# Mutating a nanobody against an Actinomycetes response regulator

The target was a response regulator transcription factor from Actinomycetes, possibly a single domain of it.

Target sequence: AAAAGNAYLSPAPPRHVADALSATGATTRGEAARRRLNGLTTREREVLALLGEGLSNADAGRRLHMSEATVKTYVSRILTKLDCGNRVQAALLARDAGLQPGGLQPGGR

Starting nanobody, numbered sequentially along the chain: DVQLQASGGGSVQAGGSLRLSCVASQNISDKYNVGWYRQVPGSQRERVALIIDGEPEYAGSVEGRFTISRDNAKNSIYLQMNNLKPEDSAVYYCRAIHDEAYWGQGTQVTVSS

In silico complex, binder last:
């Protein structure tokens, strides 16, 4: 099984960390992440989804018809409401929650 | 880098009042969202009161009893806590958020029944 694989195949985490990444943990993490999003407005969720896709403030602004400054204001609100320490933490939470921009699907890749 | 110094905690009987203060090392006026959080040992920090884009928001358990305010001239954030209950006992932390979030050192609040 996967546990028999060579740990040196890539810069993989230690053996203990690999065990902690079970499918059950991922499902529970997603549920917890989605619950944290309940306090966000629709616009805040839209901005957060684009952070999770890796868009810059300028690109997110173009997508949502907002100035870059307005996006920065939403990012500050999002960090505040989600208790995230920085933008990267917010983006990871969006990914854990499965939050996606409306109508967007990952390409087949 | 923003440093925050919280103070004003102490011991008080249920029904009493306390006022917490938090002083920032640099200007945290309109750019920063600010707030107060609290933590009981063994639990996660929970939000108590925030000012987000100038609008106060409160946890349901404290609404009507606590008032958050800020004084930009003094680089200070305040939490007025009235009608205190034993369940309000915790270490209270202030926070300032813009592109990163900064925490103050805690101040202990103890409410006796």
């Amino acid at each position: 099984a996967a546990a028999a694989g060579n740990a040196y195949l890539s810069p993989a985490p230690p053996r203990h960390v690999a065990d902690a990444l079970s499918a059950t943990g991922a499902t529970t993490r997603g549920e917890a992440a989605r619950r944290r999003l309940n306090g966000l407005t629709t616009r805040e969720r839209e901005v957060l989804a684009l952070l999770g896709e890796g868009l810059s403030n300028a690109d997110a602004g173009r997508r949502l018809h907002m100035s870059e400054a307005t996006v920065k204001t939403y990012v500050s609100r999002i960090l505040t409401k989600l208790d995230c320490g920085n933008r990267v933490q917010a983006a990871l939470l969006a990914r854990d929650a499965g939050l996606q921009p409306g109508g967007l699907q990952p390409g087949g890749r | 880098d923003v440093q925050l110094q919280a103070s004003g905690g102490g011991s008080v009987q249920a029904g009493g009042s306390l006022r917490l203060s938090c002083v920032a090392s640099q200007n945290i006026s309109d750019k920063y969202n600010v707030g107060w959080y609290r933590q009981v040992p063994g639990s996660q920090r929970e939000r108590v009161a925030l000012i987000i884009d100038g609008e106060p928001e409160y946890a349901g358990s404290v609404e009507g009893r606590f008032t958050i305010s800020r004084d930009n001239a003094k680089n200070s954030i305040y939490l007025q806590m009235n009608n205190l209950k034993p369940e309000d006992s915790a270490v209270y932390y202030c926070r300032a958020i813009h592109d990163e979030a900064y925490w103050g050192q805690g101040t202990q609040v103890t409410v006796s029944s």

All structures and effects on binding described here were computed predictions, not measurements.

## Ile52 to Thr

The binder's Ile52, in CDR2, lay against target Arg77, Thr80 and Lys81. The Thr variant ranked lower than the parent sequence. It could not be placed reliably on the target, perhaps because a smaller, polar side chain offered too little hydrophobic surface.

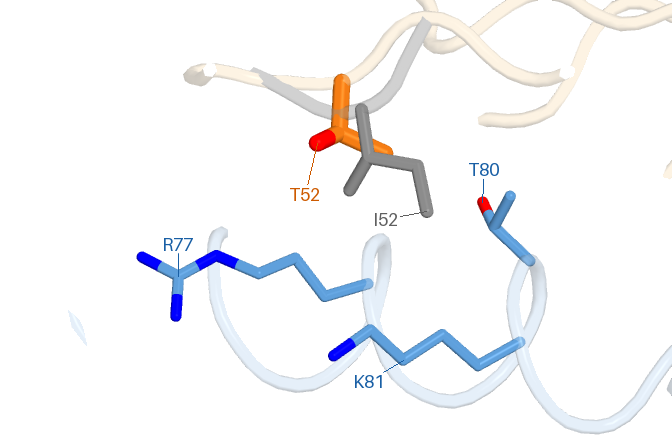
Ile52 to Thr, overlaid on the parent pose near Arg77, Thr80 and Lys81, with the old side chain gray, the new one orange and target residues blue. These views use one predicted model apiece and draw its polar contacts as dashes; only those that persist from model to model count as bonds in the text.

## Ile97 to Val

In CDR3, Ile97 rested on target Leu79 and Thr80. With Val there, the variant outperformed the parent in silico and became the new parent sequence. Val97 still touched Leu79, and its backbone hydrogen-bonded to target Ser76. Removing a methylene group may have let the loop settle closer to this helix.

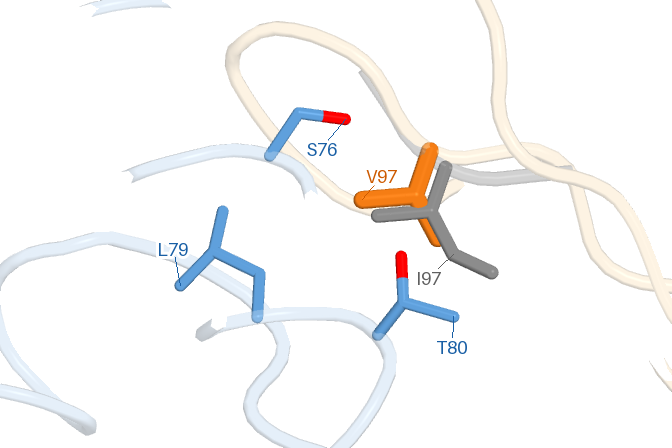
Ile97 to Val, with target Ser76, Leu79 and Thr80.

## Lys31 to Gln

Lys31, in CDR1, only grazed target Ser76. Changing it to Gln left the ranking about the same, and the parent was kept. Gln31 was equally peripheral, so the positive charge probably mattered little.

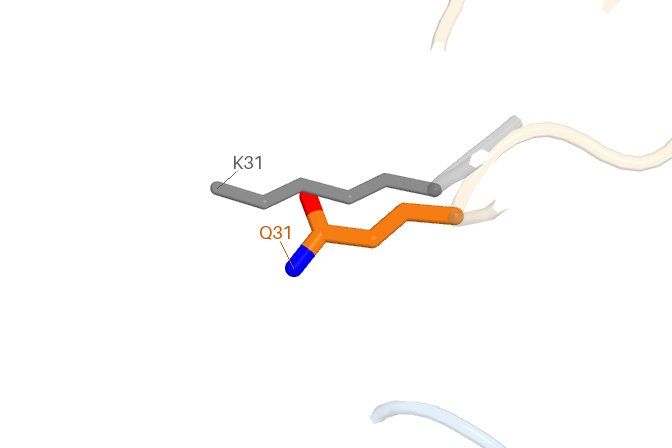
Lys31 to Gln, with no target residue close enough to draw.

## Asp53 to Asn

Asp53, in CDR2, lay against target Arg77 and formed a salt bridge with it. The Asn variant was a poorer predicted binder. The amide still touched Arg77, but it apparently gave up the charge pairing with nothing in return.

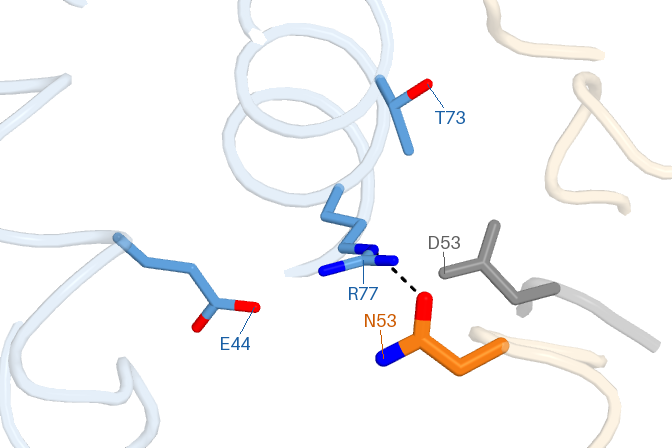
Asp53 to Asn, with target Glu44, Thr73 and Arg77.

## Asp53 to Tyr

The same Asp, partner of target Arg77, was next replaced by Tyr. This variant underperformed in silico. Tyr53 leaned on target Thr73 and Arg77 and hydrogen-bonded to the Thr73 backbone. These contacts seemingly did not make up for a bulky ring replacing the salt bridge.

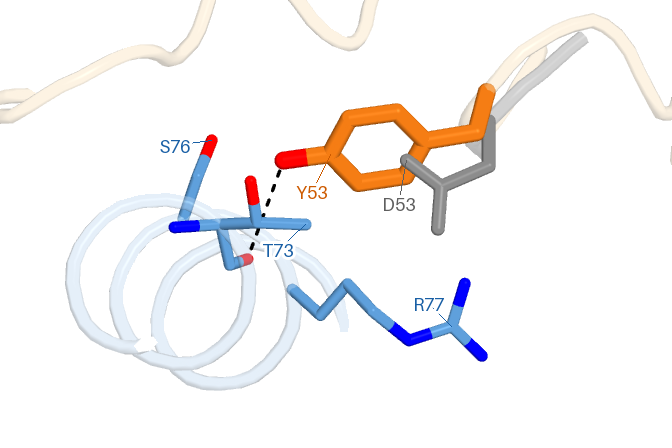
Asp53 to Tyr, with target Thr73, Ser76 and Arg77.

## Asp99 to Glu

Asp99, in CDR3, made only glancing contact with target Leu79. Lengthening it to Glu gave a comparable predicted binder, so the parent stayed. Glu99 lay against target Lys72 and hydrogen-bonded to Asn57 and, through its backbone, to Ser76. However, the binder's Asn33 and Val97 lost hydrogen bonds to Ser76, so gains and losses may have cancelled.

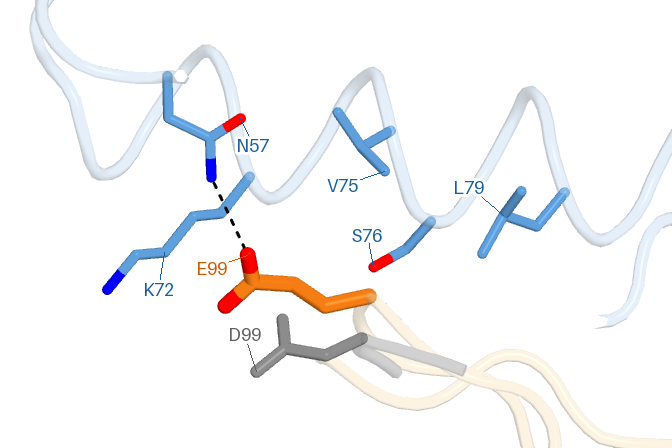
Asp99 to Glu, with target Asn57, Lys72, Val75, Ser76 and Leu79.

## Glu100 to Gly

Glu100, in CDR3, brushed target Leu79, Gly85 and Asn86. The Gly variant ranked lower, retaining only a faint touch on Leu79. Such weak contacts hardly explain the drop, although glycine may have made the loop too flexible.

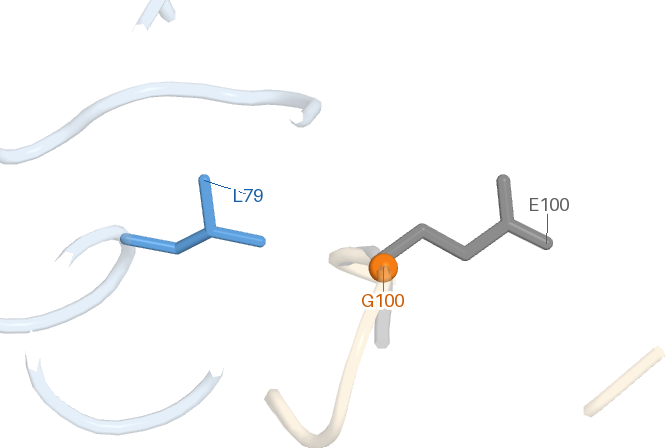
Glu100 to Gly near target Leu79, with the parent overlaid on the new pose.

## Asp53 to Ser

Ser was then tried in place of Asp53, which still formed its salt bridge with target Arg77. The result was a better predicted binder, and it became the parent sequence. Ser53 hydrogen-bonded to Arg77, while the binder's Asn33 gained a hydrogen bond to the target's Ser76 backbone. The salt bridge was therefore dispensable in the model. Unlike Asn or Tyr, Ser may have been small enough to engage Arg77 while letting neighboring residues sit well.

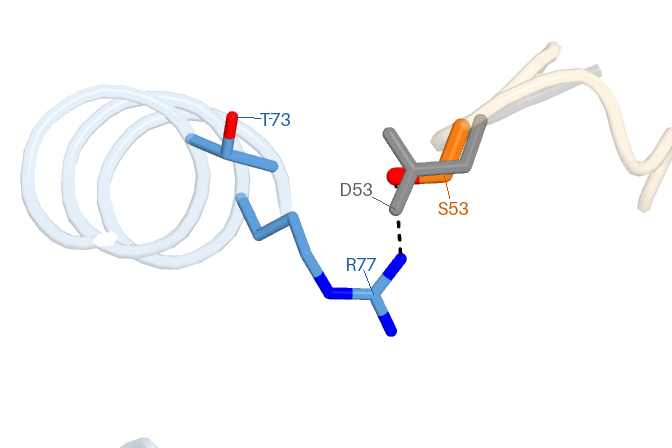
Asp53 to Ser, with target Thr73 and Arg77.

## Leu50 to Gly

Leu50, in CDR2, had only marginal contact with target Thr80. The Gly variant underperformed the parent in silico. Gly50 made no persistent contact, and the binder's framework Arg47 lost its hydrogen bond to the target's Lys81 backbone. Leu50 may thus have served mainly to support its neighbors.

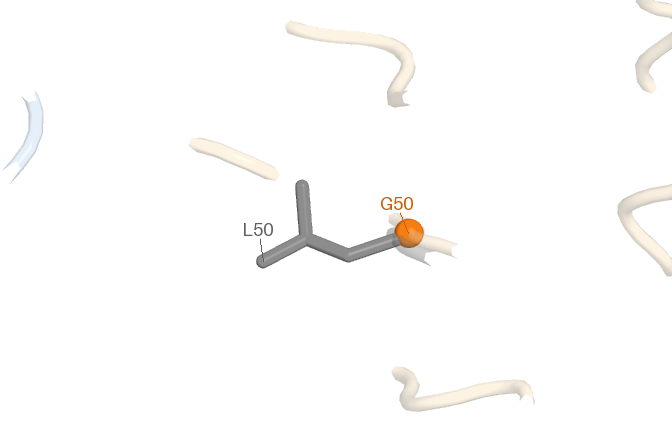
Leu50 to Gly, with the parent overlaid on the new pose and no target residue close enough to draw.

## Asp99 to Gln

Asp99, now skimming target Leu79 and Asn86, was changed to Gln. This variant ranked higher and was carried forward as the parent. Gln99 nestled against target Lys72 and Val75 and hydrogen-bonded to Asn57 and the Lys72 backbone. Gln has the reach of Glu, but its amide can also donate a hydrogen bond to a backbone carbonyl, which may explain the difference between them.

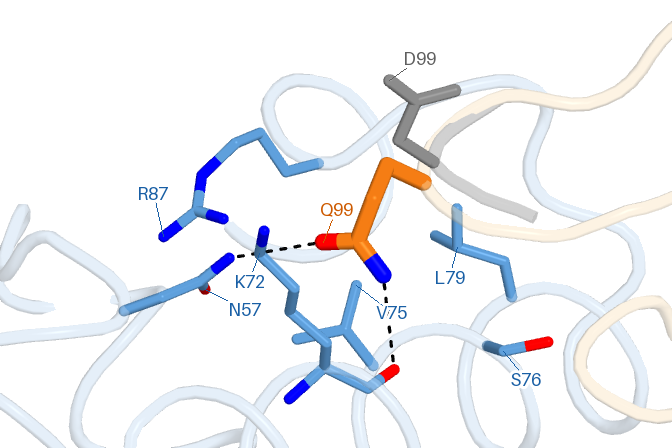
Asp99 to Gln, with target Asn57, Lys72, Val75, Ser76, Leu79 and Arg87.

## Asn33 to Arg

Asn33, in CDR1, sat against target Thr80 and hydrogen-bonded to it and to both the side chain and backbone of Ser76. Substituting Arg produced a far poorer predicted binder, with no dependable docking position. A long, charged side chain probably could not fit where the compact amide had.

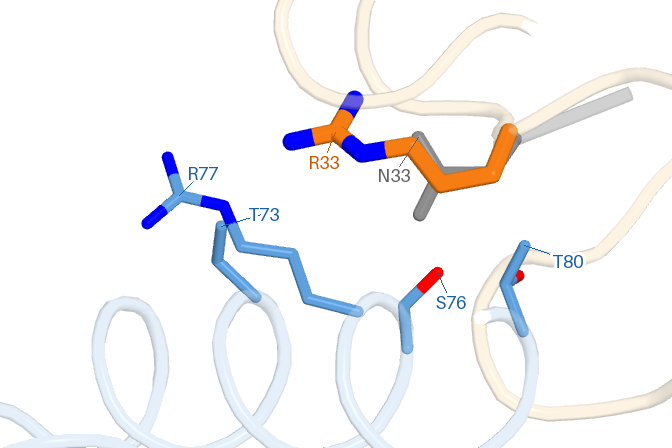
Asn33 to Arg, with target Thr73, Ser76, Arg77 and Thr80.

## Asn33 to Glu

Glu was also tried in place of Asn33, the partner of target Ser76 and Thr80. It ranked far lower. Glu33 touched Ser76, Arg77 and Thr80 without hydrogen-bonding to them. The CDR3 contacts with Ser76 rearranged, and the binder's Arg95 lost its salt bridge to target Asp83. A poor fit here seemed to disturb the wider interface.

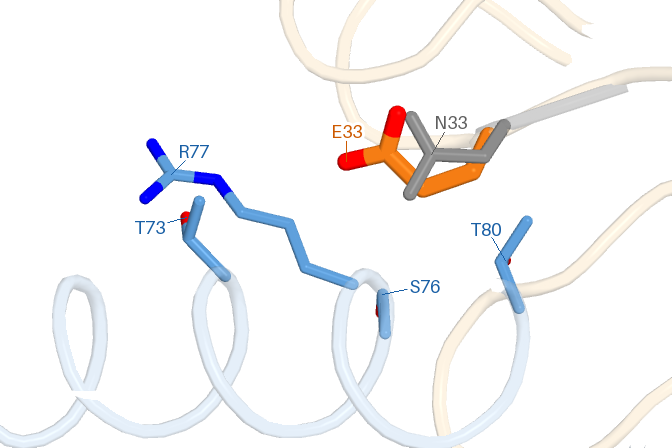
Asn33 to Glu, with target Thr73, Ser76, Arg77 and Thr80.

## Ala101 to Asn

Ala101, in CDR3, lay against target Gly85, their backbones joined by a hydrogen bond. The Asn variant underperformed by a wide margin in silico. It still touched Gly85, but the backbone bond was gone. The binder's Arg95 also stopped resting on target Asp83 and gained a hydrogen bond to the Leu79 backbone. The larger side chain probably kept the backbones apart.

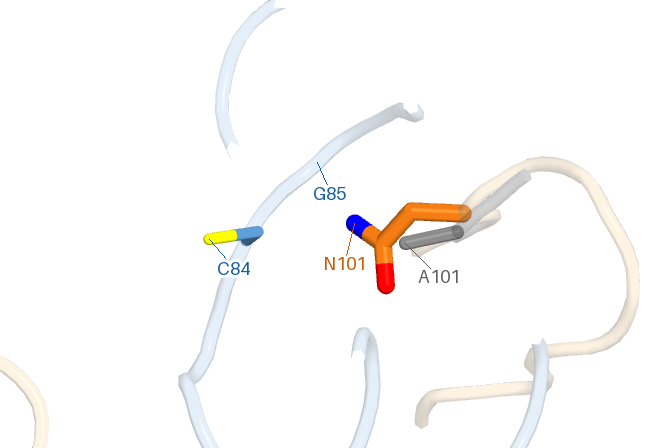
Ala101 to Asn, with target Cys84 and Gly85.

## Lys31 to Leu

Lys31, still only grazing target Ser76, was replaced by Leu. The variant ranked level with the parent, which was retained. Leu31 stayed at the fringe, although the binder's Leu50 moved against target Thr80. As with Gln, the side chain seemed too remote to matter.

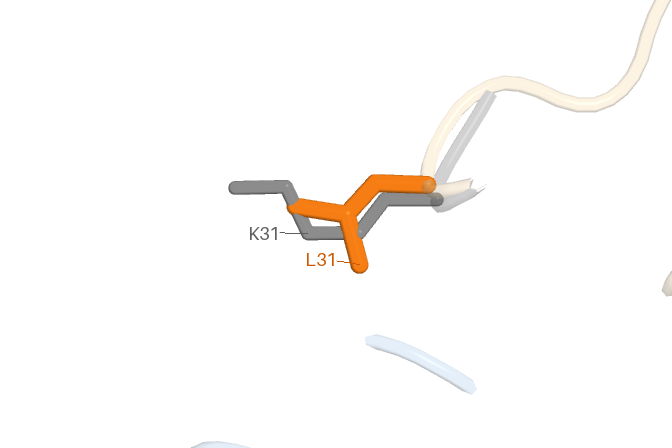
Lys31 to Leu, with no target residue close enough to draw.

## His98 to Phe

His98, in CDR3, lightly touched target Lys72, Val75, Ser76 and Leu79. Phe performed much like the parent in silico and was not adopted. Its ring lay on Lys72 and Ser76, but the binder's Arg95 no longer rested on target Asp83, possibly offsetting the gain.

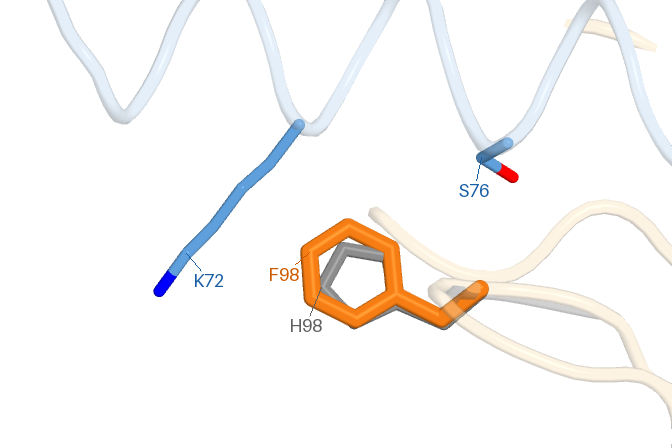
His98 to Phe, with target Lys72 and Ser76.

## Val97 to Tyr

Val97 touched target Leu79 and hydrogen-bonded through its backbone to Ser76. With Tyr there, the variant ranked far lower, and no trustworthy complex emerged. Since Val had also outperformed Ile, this site likely had little room for bulk.

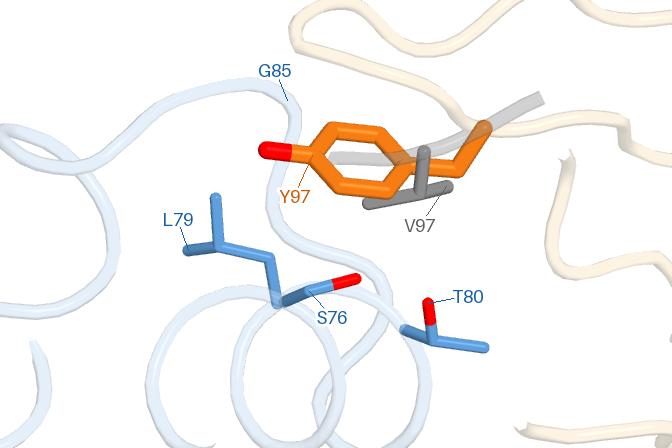
Val97 to Tyr, with target Ser76, Leu79, Thr80 and Gly85.

## Ser53 to Tyr

Ser53 hydrogen-bonded to target Arg77. Exchanging it for Tyr gave a poorer predicted binder. Tyr53 both bonded to Arg77 and lay against it, yet the binder's Asn33 lost its hydrogen bond to the target's Ser76 backbone. A bond to Arg77 was evidently not sufficient, and the ring may have displaced nearby residues.

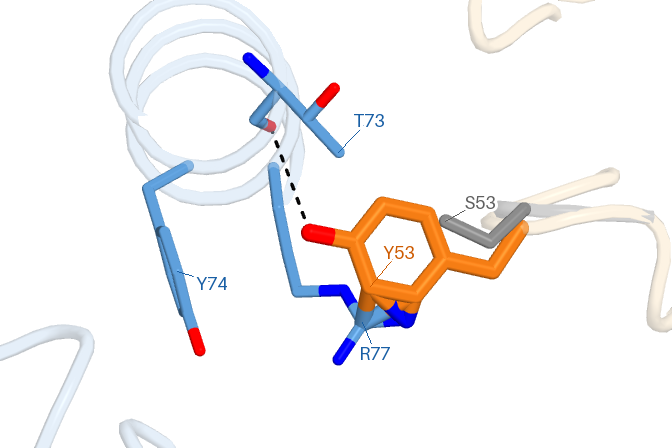
Ser53 to Tyr near target Thr73, Tyr74 and Arg77, with the parent overlaid on the new pose.

## Ile52 to Thr in the updated parent

Ile52, now resting on target Arg77 and Thr80, was again changed to Thr. The variant greatly underperformed in silico. Thr52 scarcely reached Thr80, and the binder's Leu50 closing onto that residue did not compensate. This again suggested a need for hydrophobic surface at position 52.

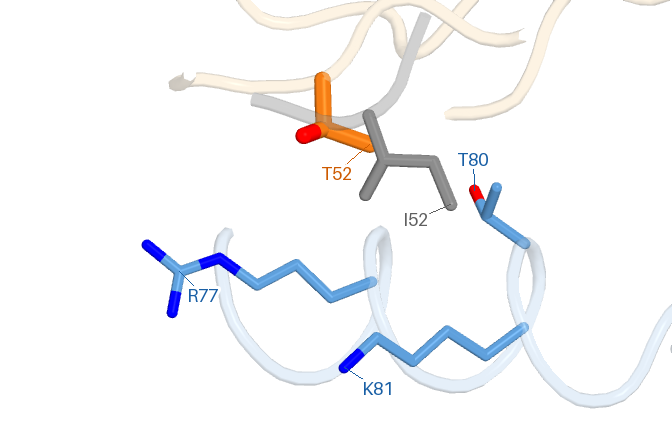
Ile52 to Thr, with target Arg77, Thr80 and Lys81.

## Asn33 to Asp

Asn33, hydrogen-bonded to target Ser76 and Thr80, was replaced by the similarly shaped Asp. The variant was a far poorer predicted binder. Asp33 held on to Thr80 but lost Ser76, and CDR3 rearranged around that serine, with the binder's Val97 losing its bond and His98 and Gln99 forming new ones. A carboxylate cannot donate hydrogen bonds, so this position probably needed the neutral amide as well as the size of Asn.

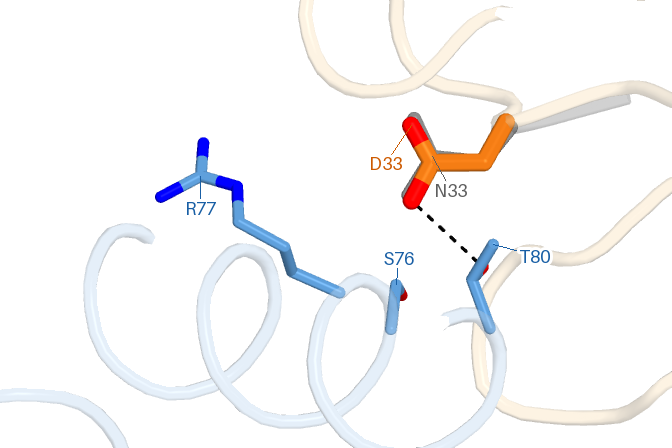
Asn33 to Asp, with target Ser76, Arg77 and Thr80.

## The resulting design

The best design combined Ile97 to Val, Asp53 to Ser and Asp99 to Gln. It ranked far higher than the starting nanobody, and its interface was predicted with confidence.

Final sequence: DVQLQASGGGSVQAGGSLRLSCVASQNISDKYNVGWYRQVPGSQRERVALIISGEPEYAGSVEGRFTISRDNAKNSIYLQMNNLKPEDSAVYYCRAVHQEAYWGQGTQVTVSS

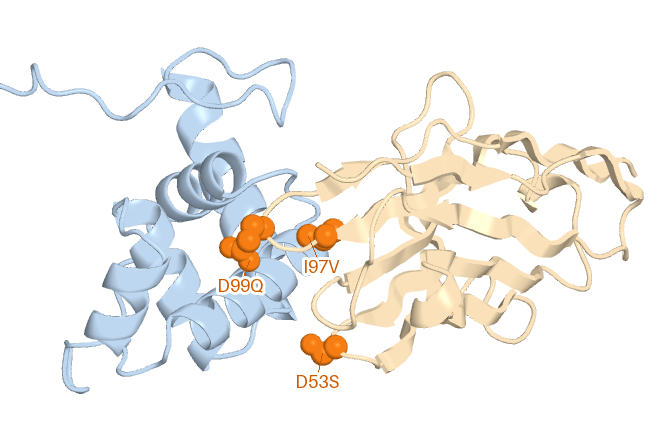
The final complex, with the target pale blue, the binder pale orange and side chains that differ from the start as orange spheres.

## What the predictions favor

On the target's helical surface, the predictions favored compact side chains with well-placed hydrogen bonds. Binder position 33 preferred Asn, bonding to target Ser76 and Thr80. Position 52 favored hydrophobic Ile against target Arg77 and Thr80, and position 53 favored small, polar Ser beside Arg77. In CDR3, Val suited position 97 against target Leu79, while Gln at 99 reached target Asn57, Lys72 and Val75.

At the adjoining target loop, Ala at binder position 101 allowed backbone pairing with Gly85. The binder's Tyr37, Arg47 and Arg95 met target Asp83 with a hydrogen bond or a salt bridge, though these positions were never mutated.

The predictions argued against charge at binder position 33, Thr at 52, Asn or Tyr at 53, and larger side chains at 97 and 101. Gly was also disfavored at 50 and 100, despite their sparse contacts. Positions 31 and 98 tolerated the mutations tried. Extra contacts alone did not assure a better predicted binder, particularly when existing ones were lost elsewhere.